# Side-chain replacements in a minibinder against an AB hydrolase-1 domain-containing protein

The starting design is a helical minibinder of 63 residues that lays its third helix against the target, an AB hydrolase-1 domain-containing protein.

Target sequence: MRAESRPTFVFVHGGSSNARAWGPLQNELALLGHRSHAVDLPGHGDRAGGPAAYFRQPQDVAALAAAPSPVRGVTLQDNVRHVAGVVRRLAELGPVVLVGNSLGGLTISAVANAVPDLLDRVVYLSALCLADPAMLTGPWDVVDDNLLDAAAARIAVPGVRDPGVTRLNWRAAHADAGLFAELKAAIMADADDHLFRVLLDSLDPDENHSVLEPAAVVRADGWGRVPHTYVRLSEDRAITPAVQDFMIRKADEVTPGNPFEVRTVAASHVGYFSRPEVFARLLADLV

Starting binder: SIEEELKKAAKEFRKYVEEHGGKVTMELFIKFVKKKGYHFTFFVFFLFSYVLNDGDELKEEMK

Folding the sequences together gives this model.
């Protein structure tokens, strides 16, 4: 196995997530002989983590509401700069395959727009792919019966002072069986409760809406020059198959001569975490 | 801009609340979102937080 000719997989997490979510998948890829690198986007994971009040046991709810956000002032362009910097370094070693999940789809799309020549392929693991500026806000012509909107609303922290920041208290689910079940049904219905508790403990609370920017909308002259794969998750109740199919169809209208390569996996929203061997084999087969 | 679109949607939600009994609830917010066709693009996600952080009735309900 020659590292020079093999691609490096670069992983970009979704909302409330961080580089740690990719660990199980990265371990399986390493067993198959593939290099990978998982980023923490600005203000996430090891780059900032959530506020101390979020991690205290017991949590101080008033302190959590008042705490400054590590994503304060973070923009989509900050995300792009960070990821593109990583991609440039890894492109010196060989081909780069850029992989995103969920909200991370906005970042990988913007990176593919900005540096298409550095990417061998961009891969969407049930990730957002916006084909036109109207999709930044909606409405979309698709029925969306997701379970995530209602579940996430129950853990939203009110009174966050930093502009544009959404704060979710995922850890509240540990003490509330109904909330736990509702969030699990939306995100990881296909795995046991223990694994979902591990996921909940790994999540960061904060996101900045500044990631919803026109630069994330895929362009034929940028993203459209990169081969792209959509990994369709048929059991996803957060970004449902109907919504995934809608995004695939709209994206194919942007570049009909370079349509999505679509692969379907019977997995939940975070299937790459709950079933890492399946996703490692899938990614290895793309290269 | 996304901020302007969030402000516009929040105003529309307040009008919707007035037309449906004047009490802000999570159930009413979800009905509004679905009726207006705001999909899970994280716009809905950020809209909810925008309303919660602006001292709205949802903020009172969540306490």
């Amino acid at each position: 196995m020659r590292a020079e000719s093999r691609p490096t997989f670069v992983f970009v997490h979704g909302g409330s997530s961080n580089a740690r979510a990719w660990g199980p998948l990265q371990n399986e890829l390493a067993l198959l002989g593939h290099r990978s690198h998982a980023v923490d986007l600005p203000g996430h994971g090891d780059r900032a983590g959530g506020p101390a009040a979020y991690f205290r046991q017991p949590q101080d709810v008033a302190a959590l509401a008042a705490a400054p956000s590590p994503v304060r002032g973070v923009t989509l362009q900050d995300n792009v700069r960070h990821v593109a910097g990583v991609v440039r370094r890894l492109a010196e070693l060989g081909p780069v395959v850029l992989v995103g999940n969920s909200l991370g789809g906005l970042t990988i799309s913007a990176v593919a727009n900005a540096v298409p020549d550095l990417l061998d392929r961009v891969v969407y693991l049930s990730a957002l792919c916006l084909a036109d500026p109207a999709m930044l806000t909606g409405p979309w012509d698709v029925v969306d019966d997701n379970l995530l909107d209602a579940a996430a609303a129950r853990i939203a922290v009110p009174g966050v002072r930093d502009p544009g920041v959404t704060r979710l208290n995922w850890r509240a689910a540990h003490a509330d069986a109904g909330l736990f079940a509702e969030l699990k049904a939306a995100i990881m219905a296909d795995a046991d409760d223990h694994l979902f508790r591990v996921l909940l403990d790994s999540l960061d609370p904060d996101e900045n809406h500044s990631v919803l920017e026109p630069a994330a909308v895929v362009r034929a002259d940028g993203w459209g020059r990169v081969p792209h794969t959509y990994v369709r998750l048929s059991e996803d109740r957060a970004i449902t198959p109907a919504v995934q199919d809608f995004m695939i169809r709209k994206a194919d209208e942007v570049t009909p001569g370079n349509p999505f390569e679509v692969r379907t996996v019977a997995a939940s929203h975070v299937g790459y975490f709950s079933r890492p061997e399946v996703f490692a084999r899938l990614l290895a087969d793309l290269v | 801009s996304i901020e302007e679109e969030l402000k516009k949607a929040a105003k529309e939600f307040r009008k919707y609340v007035e037309e449906h009994g004047g009490k802000v609830t999570m159930e009413l917010f979800i009905k509004f979102v679905k009726k207006k066709g705001y999909h899970f693009t994280f716009f809905v996600f950020f809209l909810f937080s925008y309303v919660l952080n602006d001292g709205d009735e949802l903020k009172e309900e969540m306490k």

All structures and effects described here come from computed predictions of the interface, not from measurements. In the text, residues numbered above 100 are the target's, and the rest are the binder's.

Along helix 3, F42 meets target L103 and L128, F46 lies against T166 and the stretch from E207 to L212, and S49 and N53 make hydrogen bonds. The preceding loop puts H39 beside W140 and F40 beside L148. Helix 1 leans on T137, H209 and L212, while helix 2 touches A153. This is the first working design, and it changes only when a candidate improves on it.

## I2L and F46W

Q: I2 in helix 1 and F46 in helix 3 both touch target H209 and L212. What happens with leucine at 2 and a larger ring at 46?

A: The result is a predicted loss. The binder cannot be placed reliably, so there are no new contacts to read. Tryptophan may be too bulky, but either replacement could be responsible.

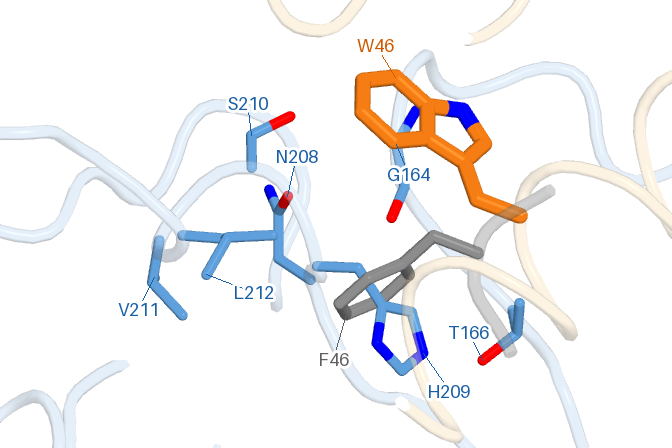
F46W is shown with the old side chain in gray, the new one in orange, and target residues including T166, H209 and L212 in blue. In every panel, a dashed line is a polar contact in that particular model; a bond that most other predictions lack is treated as absent in the text.

## I2R and F46V

Q: What if the same two neighbors of H209 and L212 become arginine and valine?

A: This too is a predicted loss, with no dependable placement. A charge beside L212 or the removal of a broad ring could each be costly.

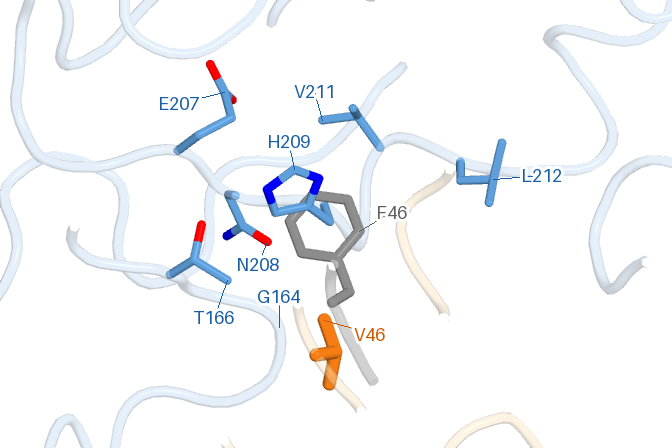
F46V appears with target T166, E207, H209 and L212.

## F40P and F46K

Q: Loop residue F40 touches L148, D149, A238 and I239, and its backbone hydrogen-bonds to D144. How does proline fare there, with lysine replacing the F46 ring beside L212?

A: The pair brings a predicted loss, and the binder's position is again uncertain. Proline restricts the backbone and lysine is costly to bury, so both are plausible causes.

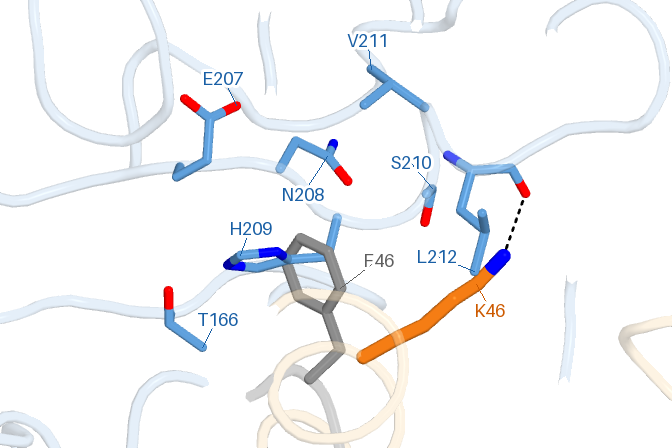
F46K is drawn with target T166, E207, H209 and L212.

## E5Q

Q: E5 in helix 1 rests against target T137. Does removing its charge matter?

A: The prediction is about the same. Q5 still touches T137, suggesting that this contact needs no charge. The working design keeps E5.

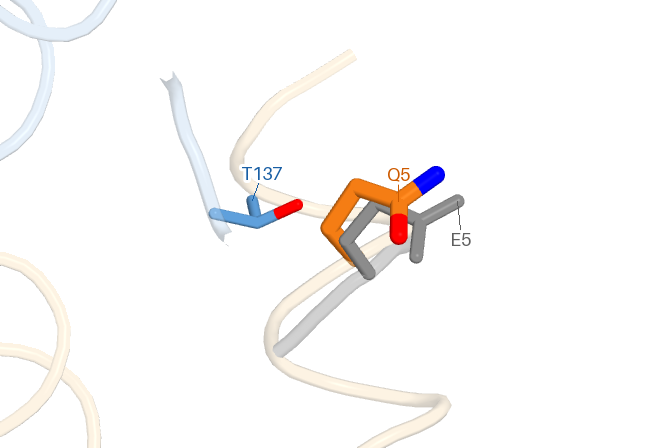
E5Q is shown beside target T137.

## H39I and F45T

Q: Loop residue H39 hydrogen-bonds to the backbone of W140 and V142, and F45 in helix 3 touches A152. What do isoleucine and threonine do in their places?

A: Neither a predicted gain nor a loss emerges. I39 gives up the hydrogen bonds but stays against W140, V142 and D144, while T45 meets L168. Both replacements may be tolerated, or their effects may cancel. Neither is kept.

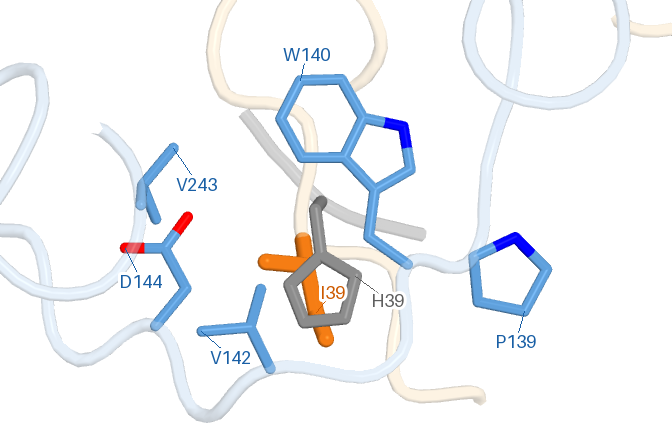
H39I appears with target P139, W140, V142 and D144.

## F40N

Q: F40 holds its ring against L148, D149, A238 and I239. What follows when it becomes a small, polar asparagine?

A: A large predicted gain follows, and F40N enters the working design. N40 occupies a different patch, against L136, T137 and W140, where its side chain hydrogen-bonds to the backbone of M135 and L136. The backbones of H39 and N40 also bond to that of T137. The short amide probably lets the loop settle along exposed target backbone, whose polar groups a phenyl ring cannot satisfy.

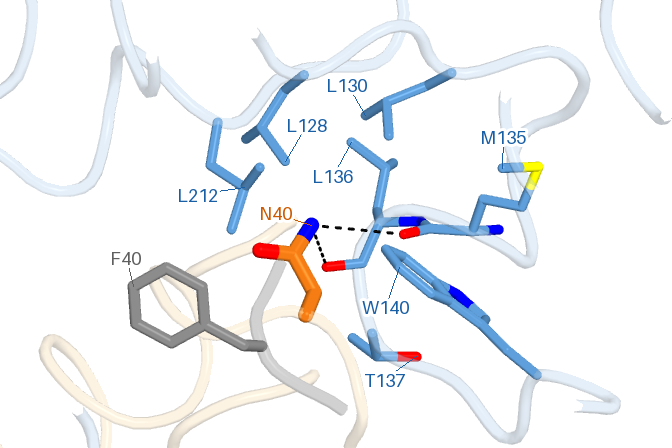
F40N is drawn with target M135, L136, T137 and W140.

## N40L and F46S

Q: N40 now bonds to the backbone of M135 and L136, while F46 spans the surface from T166 to L212. What comes of a nonpolar leucine at 40 and a small serine at 46?

A: The candidate suffers a large predicted loss. L40 touches L128, L136 and W140 without asparagine's hydrogen bonds, and S46 reaches only H209. Two anchors seem to weaken at once, though their shares cannot be separated.

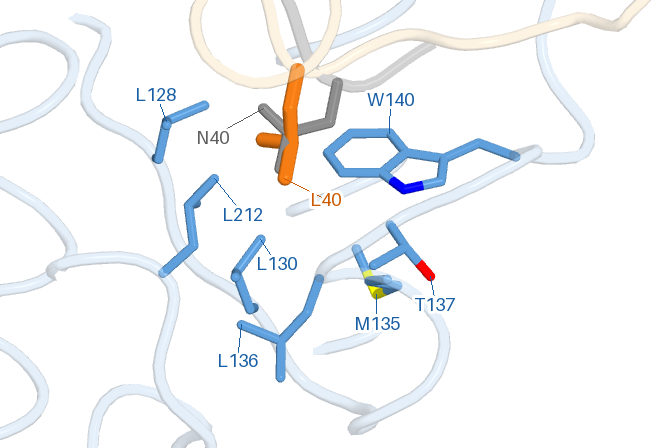
N40L is shown among target L128, M135, L136 and W140.

## F42I and F48M

Q: In helix 3, F42 contacts S102, L103 and L128, and F48 contacts A153 and A156. How does the design respond when both rings give way to nonaromatic side chains?

A: It shows a large predicted loss. I42 keeps L128 but otherwise turns to L106 and L212, and M48 lies on A152 and A153. Binder I2 and E3 also lose hold of H209. The binder may be seated differently, but neither replacement can be singled out.

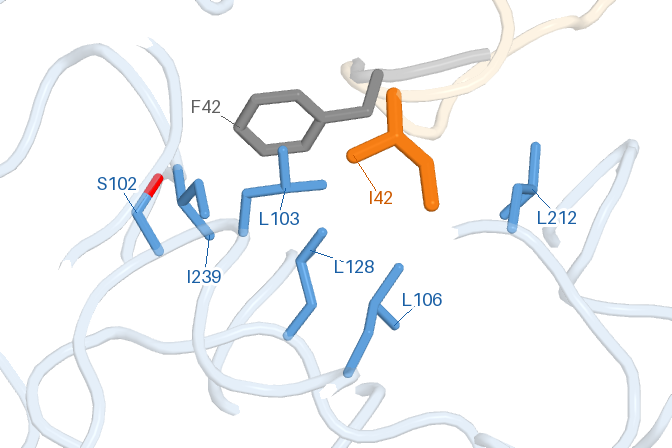
F42I appears with target S102, L103, L106, L128 and L212.

## L52P

Q: L52, late in helix 3, lies against A156 and P158. What is the effect of proline here?

A: Proline produces a predicted loss. P52 has no lasting contact with the target, and the distant backbone bond between H39 and T137 disappears. Proline lacks both leucine's reach and the amide hydrogen a helix uses, so it probably disturbs local shape as well as packing.

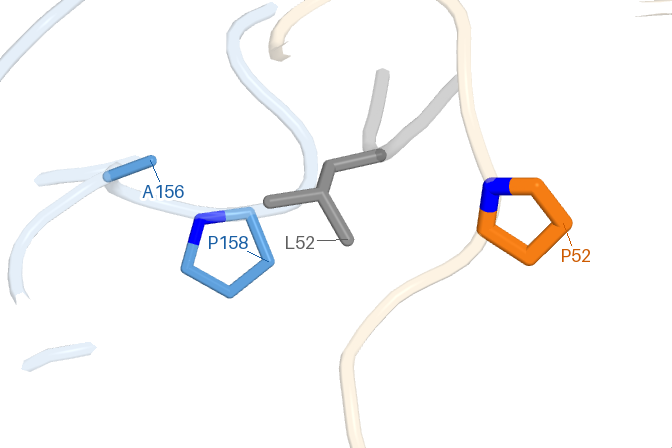
L52P is drawn beside target A156 and P158.

## N40H

Q: N40 bonds to the target backbone from M135 to T137. How does histidine, another hydrogen-bonding residue, compare?

A: It gives a predicted loss. The binder shifts, H40 bonds to the backbone of W140 and V142, and H39 loses its bonds to T137 and W140. Polarity alone seems insufficient, with asparagine's size and geometry likely mattering too.

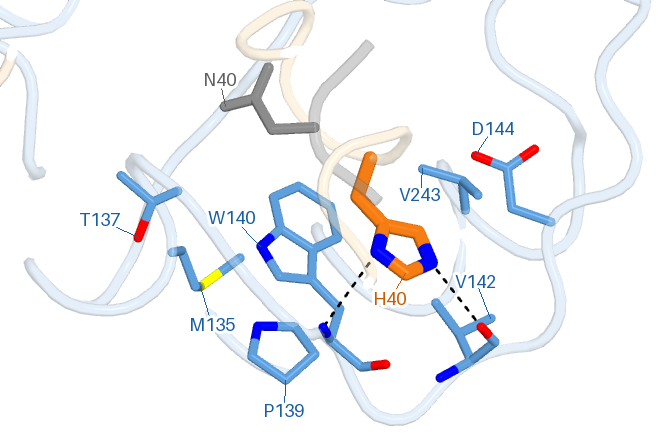
N40H is shown with target M135, T137, W140, V142 and D144.

## M26V

Q: M26 in helix 2 touches A153 and R154 in the working design. What does a shorter, branched valine do?

A: Valine yields a predicted gain and joins F40N in the working design. V26 keeps both contacts and adds A150, while neighboring E27 forms a salt bridge with R154. A compact side chain may let helix 2 fit more closely against this alanine-rich surface.

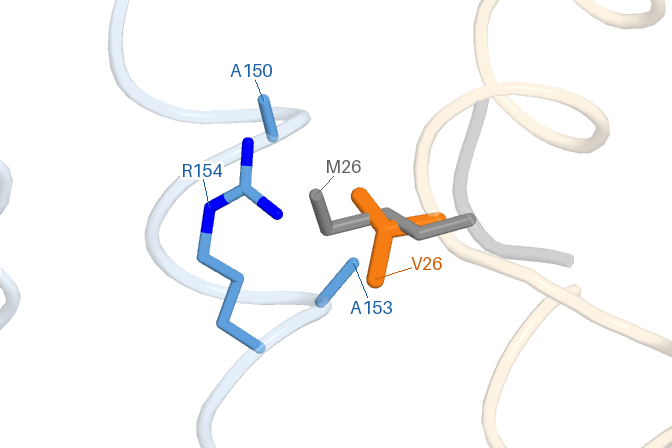
M26V appears with target A150, A153 and R154.

## F42I and L52H

Q: F42 sits against S102, L103 and L128, while L52 touches A156 and P158 and shares a backbone hydrogen bond with G159. What happens with isoleucine at 42 and histidine at 52?

A: Together they cause a large predicted loss. I42 touches L128 and L212, H52 retains only P158, and the binder's loop loses some of its hold on T137. Polar histidine may suit the nonpolar patch poorly, although this pair does not isolate it.

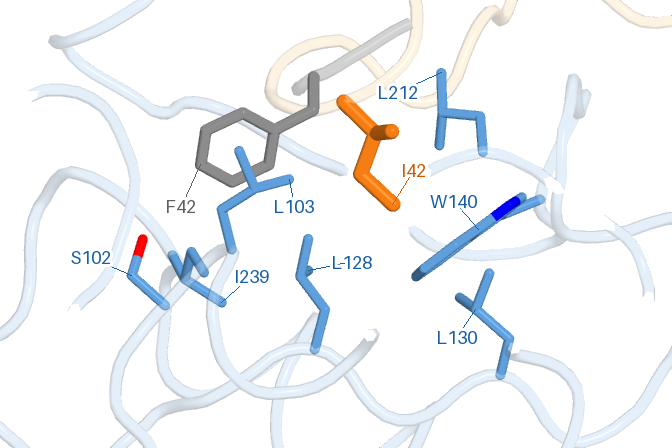
F42I is drawn among target S102, L103, L128 and L212.

## D54Y

Q: D54 in helix 3 has no consistent partner on the target. Does a tyrosine there make a difference?

A: The predicted outcome is essentially unchanged, so D54 stays. Y54 touches R161 and bonds to its backbone, and binder N53 and E57 also engage that arginine. These added contacts bring no evident benefit, perhaps because water competes for them at the interface's edge.

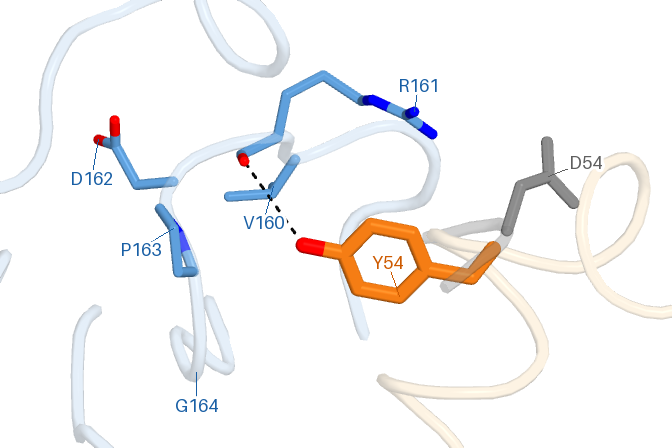
D54Y is shown near target V160, R161 and D162.

## R14L and F45I

Q: R14 in helix 1 makes no regular target contact, and F45 now touches L148 and A152. How do leucine at 14 and isoleucine at 45 fare?

A: They deliver a predicted gain, and both are carried forward. L14 also stays off the target, and I45 touches the same residues as F45, so the contacts do not explain the result. Isoleucine may fit more neatly, or leucine may help the binder's own fold.

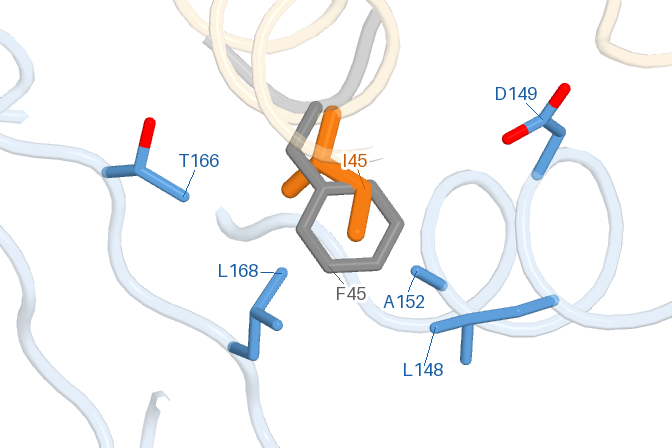
F45I appears with target L148, D149, A152 and L168.

## H39E

Q: H39 touches P139, W140 and V142 and bonds to the backbone of T137 and W140. What does a negatively charged glutamate change?

A: The prediction holds level, and H39 remains. E39 keeps the W140 bond and still touches V142, although the loop loses contacts with T137. As H39I also suggests, this position seems to accept varied side chains.

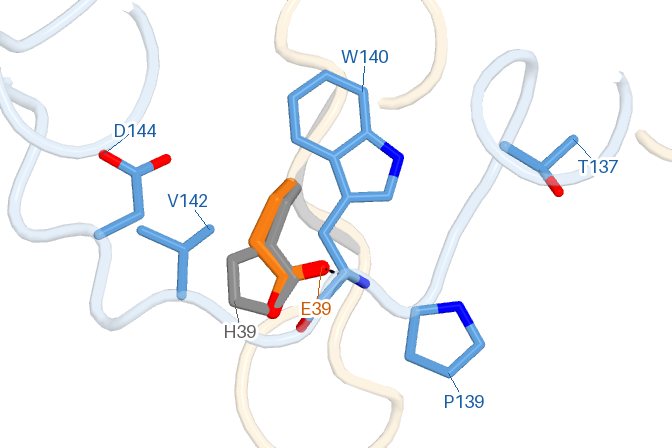
H39E is drawn with target T137, P139, W140 and V142.

## F42I

Q: F42 still rests on S102, L103 and L128. What happens when isoleucine replaces it with no accompanying change?

A: There is no clear predicted gain or loss, and F42 is retained. I42 keeps L103 and L128, so an aliphatic side chain appears adequate. The earlier large losses may therefore stem from F48M and L52H, or from the combinations, though the working design has changed since then.

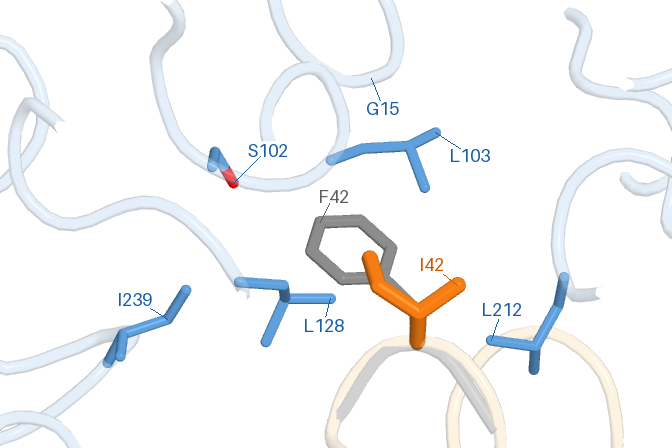
F42I is shown with target S102, L103, L128 and I239.

## T41Q

Q: T41, at the start of helix 3, now hydrogen-bonds to D149. How does the longer glutamine compare?

A: The two come out about even in the prediction, and T41 stays. Q41 bonds to N146 and the backbone of A238 and touches I239, apparently trading one polar arrangement for another of similar worth.

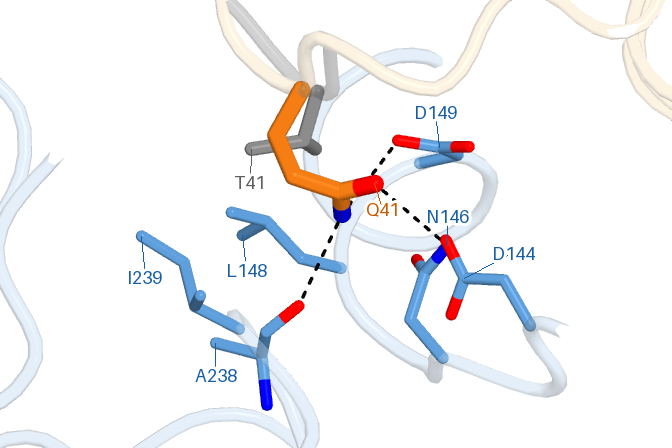
T41Q appears with target N146, D149, A238 and I239.

## The design with R14L, M26V, F40N and F45I

The best design overall carries these four replacements and represents a large predicted gain over the start, with a confidently modelled interface.

Final binder: SIEEELKKAAKEFLKYVEEHGGKVTVELFIKFVKKKGYHNTFFVIFLFSYVLNDGDELKEEMK

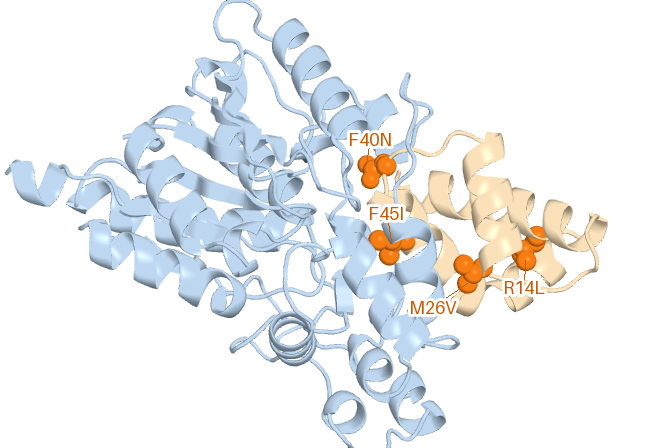
The whole final complex shows the target in pale blue and the binder in pale orange, with side chains that differ from the start as orange spheres.

## What this target wants from a binder

The predictions most clearly favor asparagine at binder position 40, where the loop pairs with the target backbone from M135 to T137. They also favor compact valine at 26 against A150 and A153, with E27 next to target R154.

Along helix 3, the favored pattern is phenylalanine or isoleucine at 42 against L103 and L128, phenylalanine at 46 and 48, and leucine at 52 against A156 and P158. Isoleucine at 45 is favored together with leucine at 14. The evidence for 14, 45, 46 and 48 comes only from paired replacements. S49 and N53 supply modelled hydrogen bonds to T166 and the backbone around V160, though neither is varied. Positions 5, 39, 41 and 54 appear more permissive, and extra contacts alone do not ensure a predicted gain.

The predictions argue against phenylalanine or histidine at 40, proline at 52, and pairing F42I with F48M or L52H. They also suggest leaving F46 in place, since every candidate that replaces it shows a predicted loss.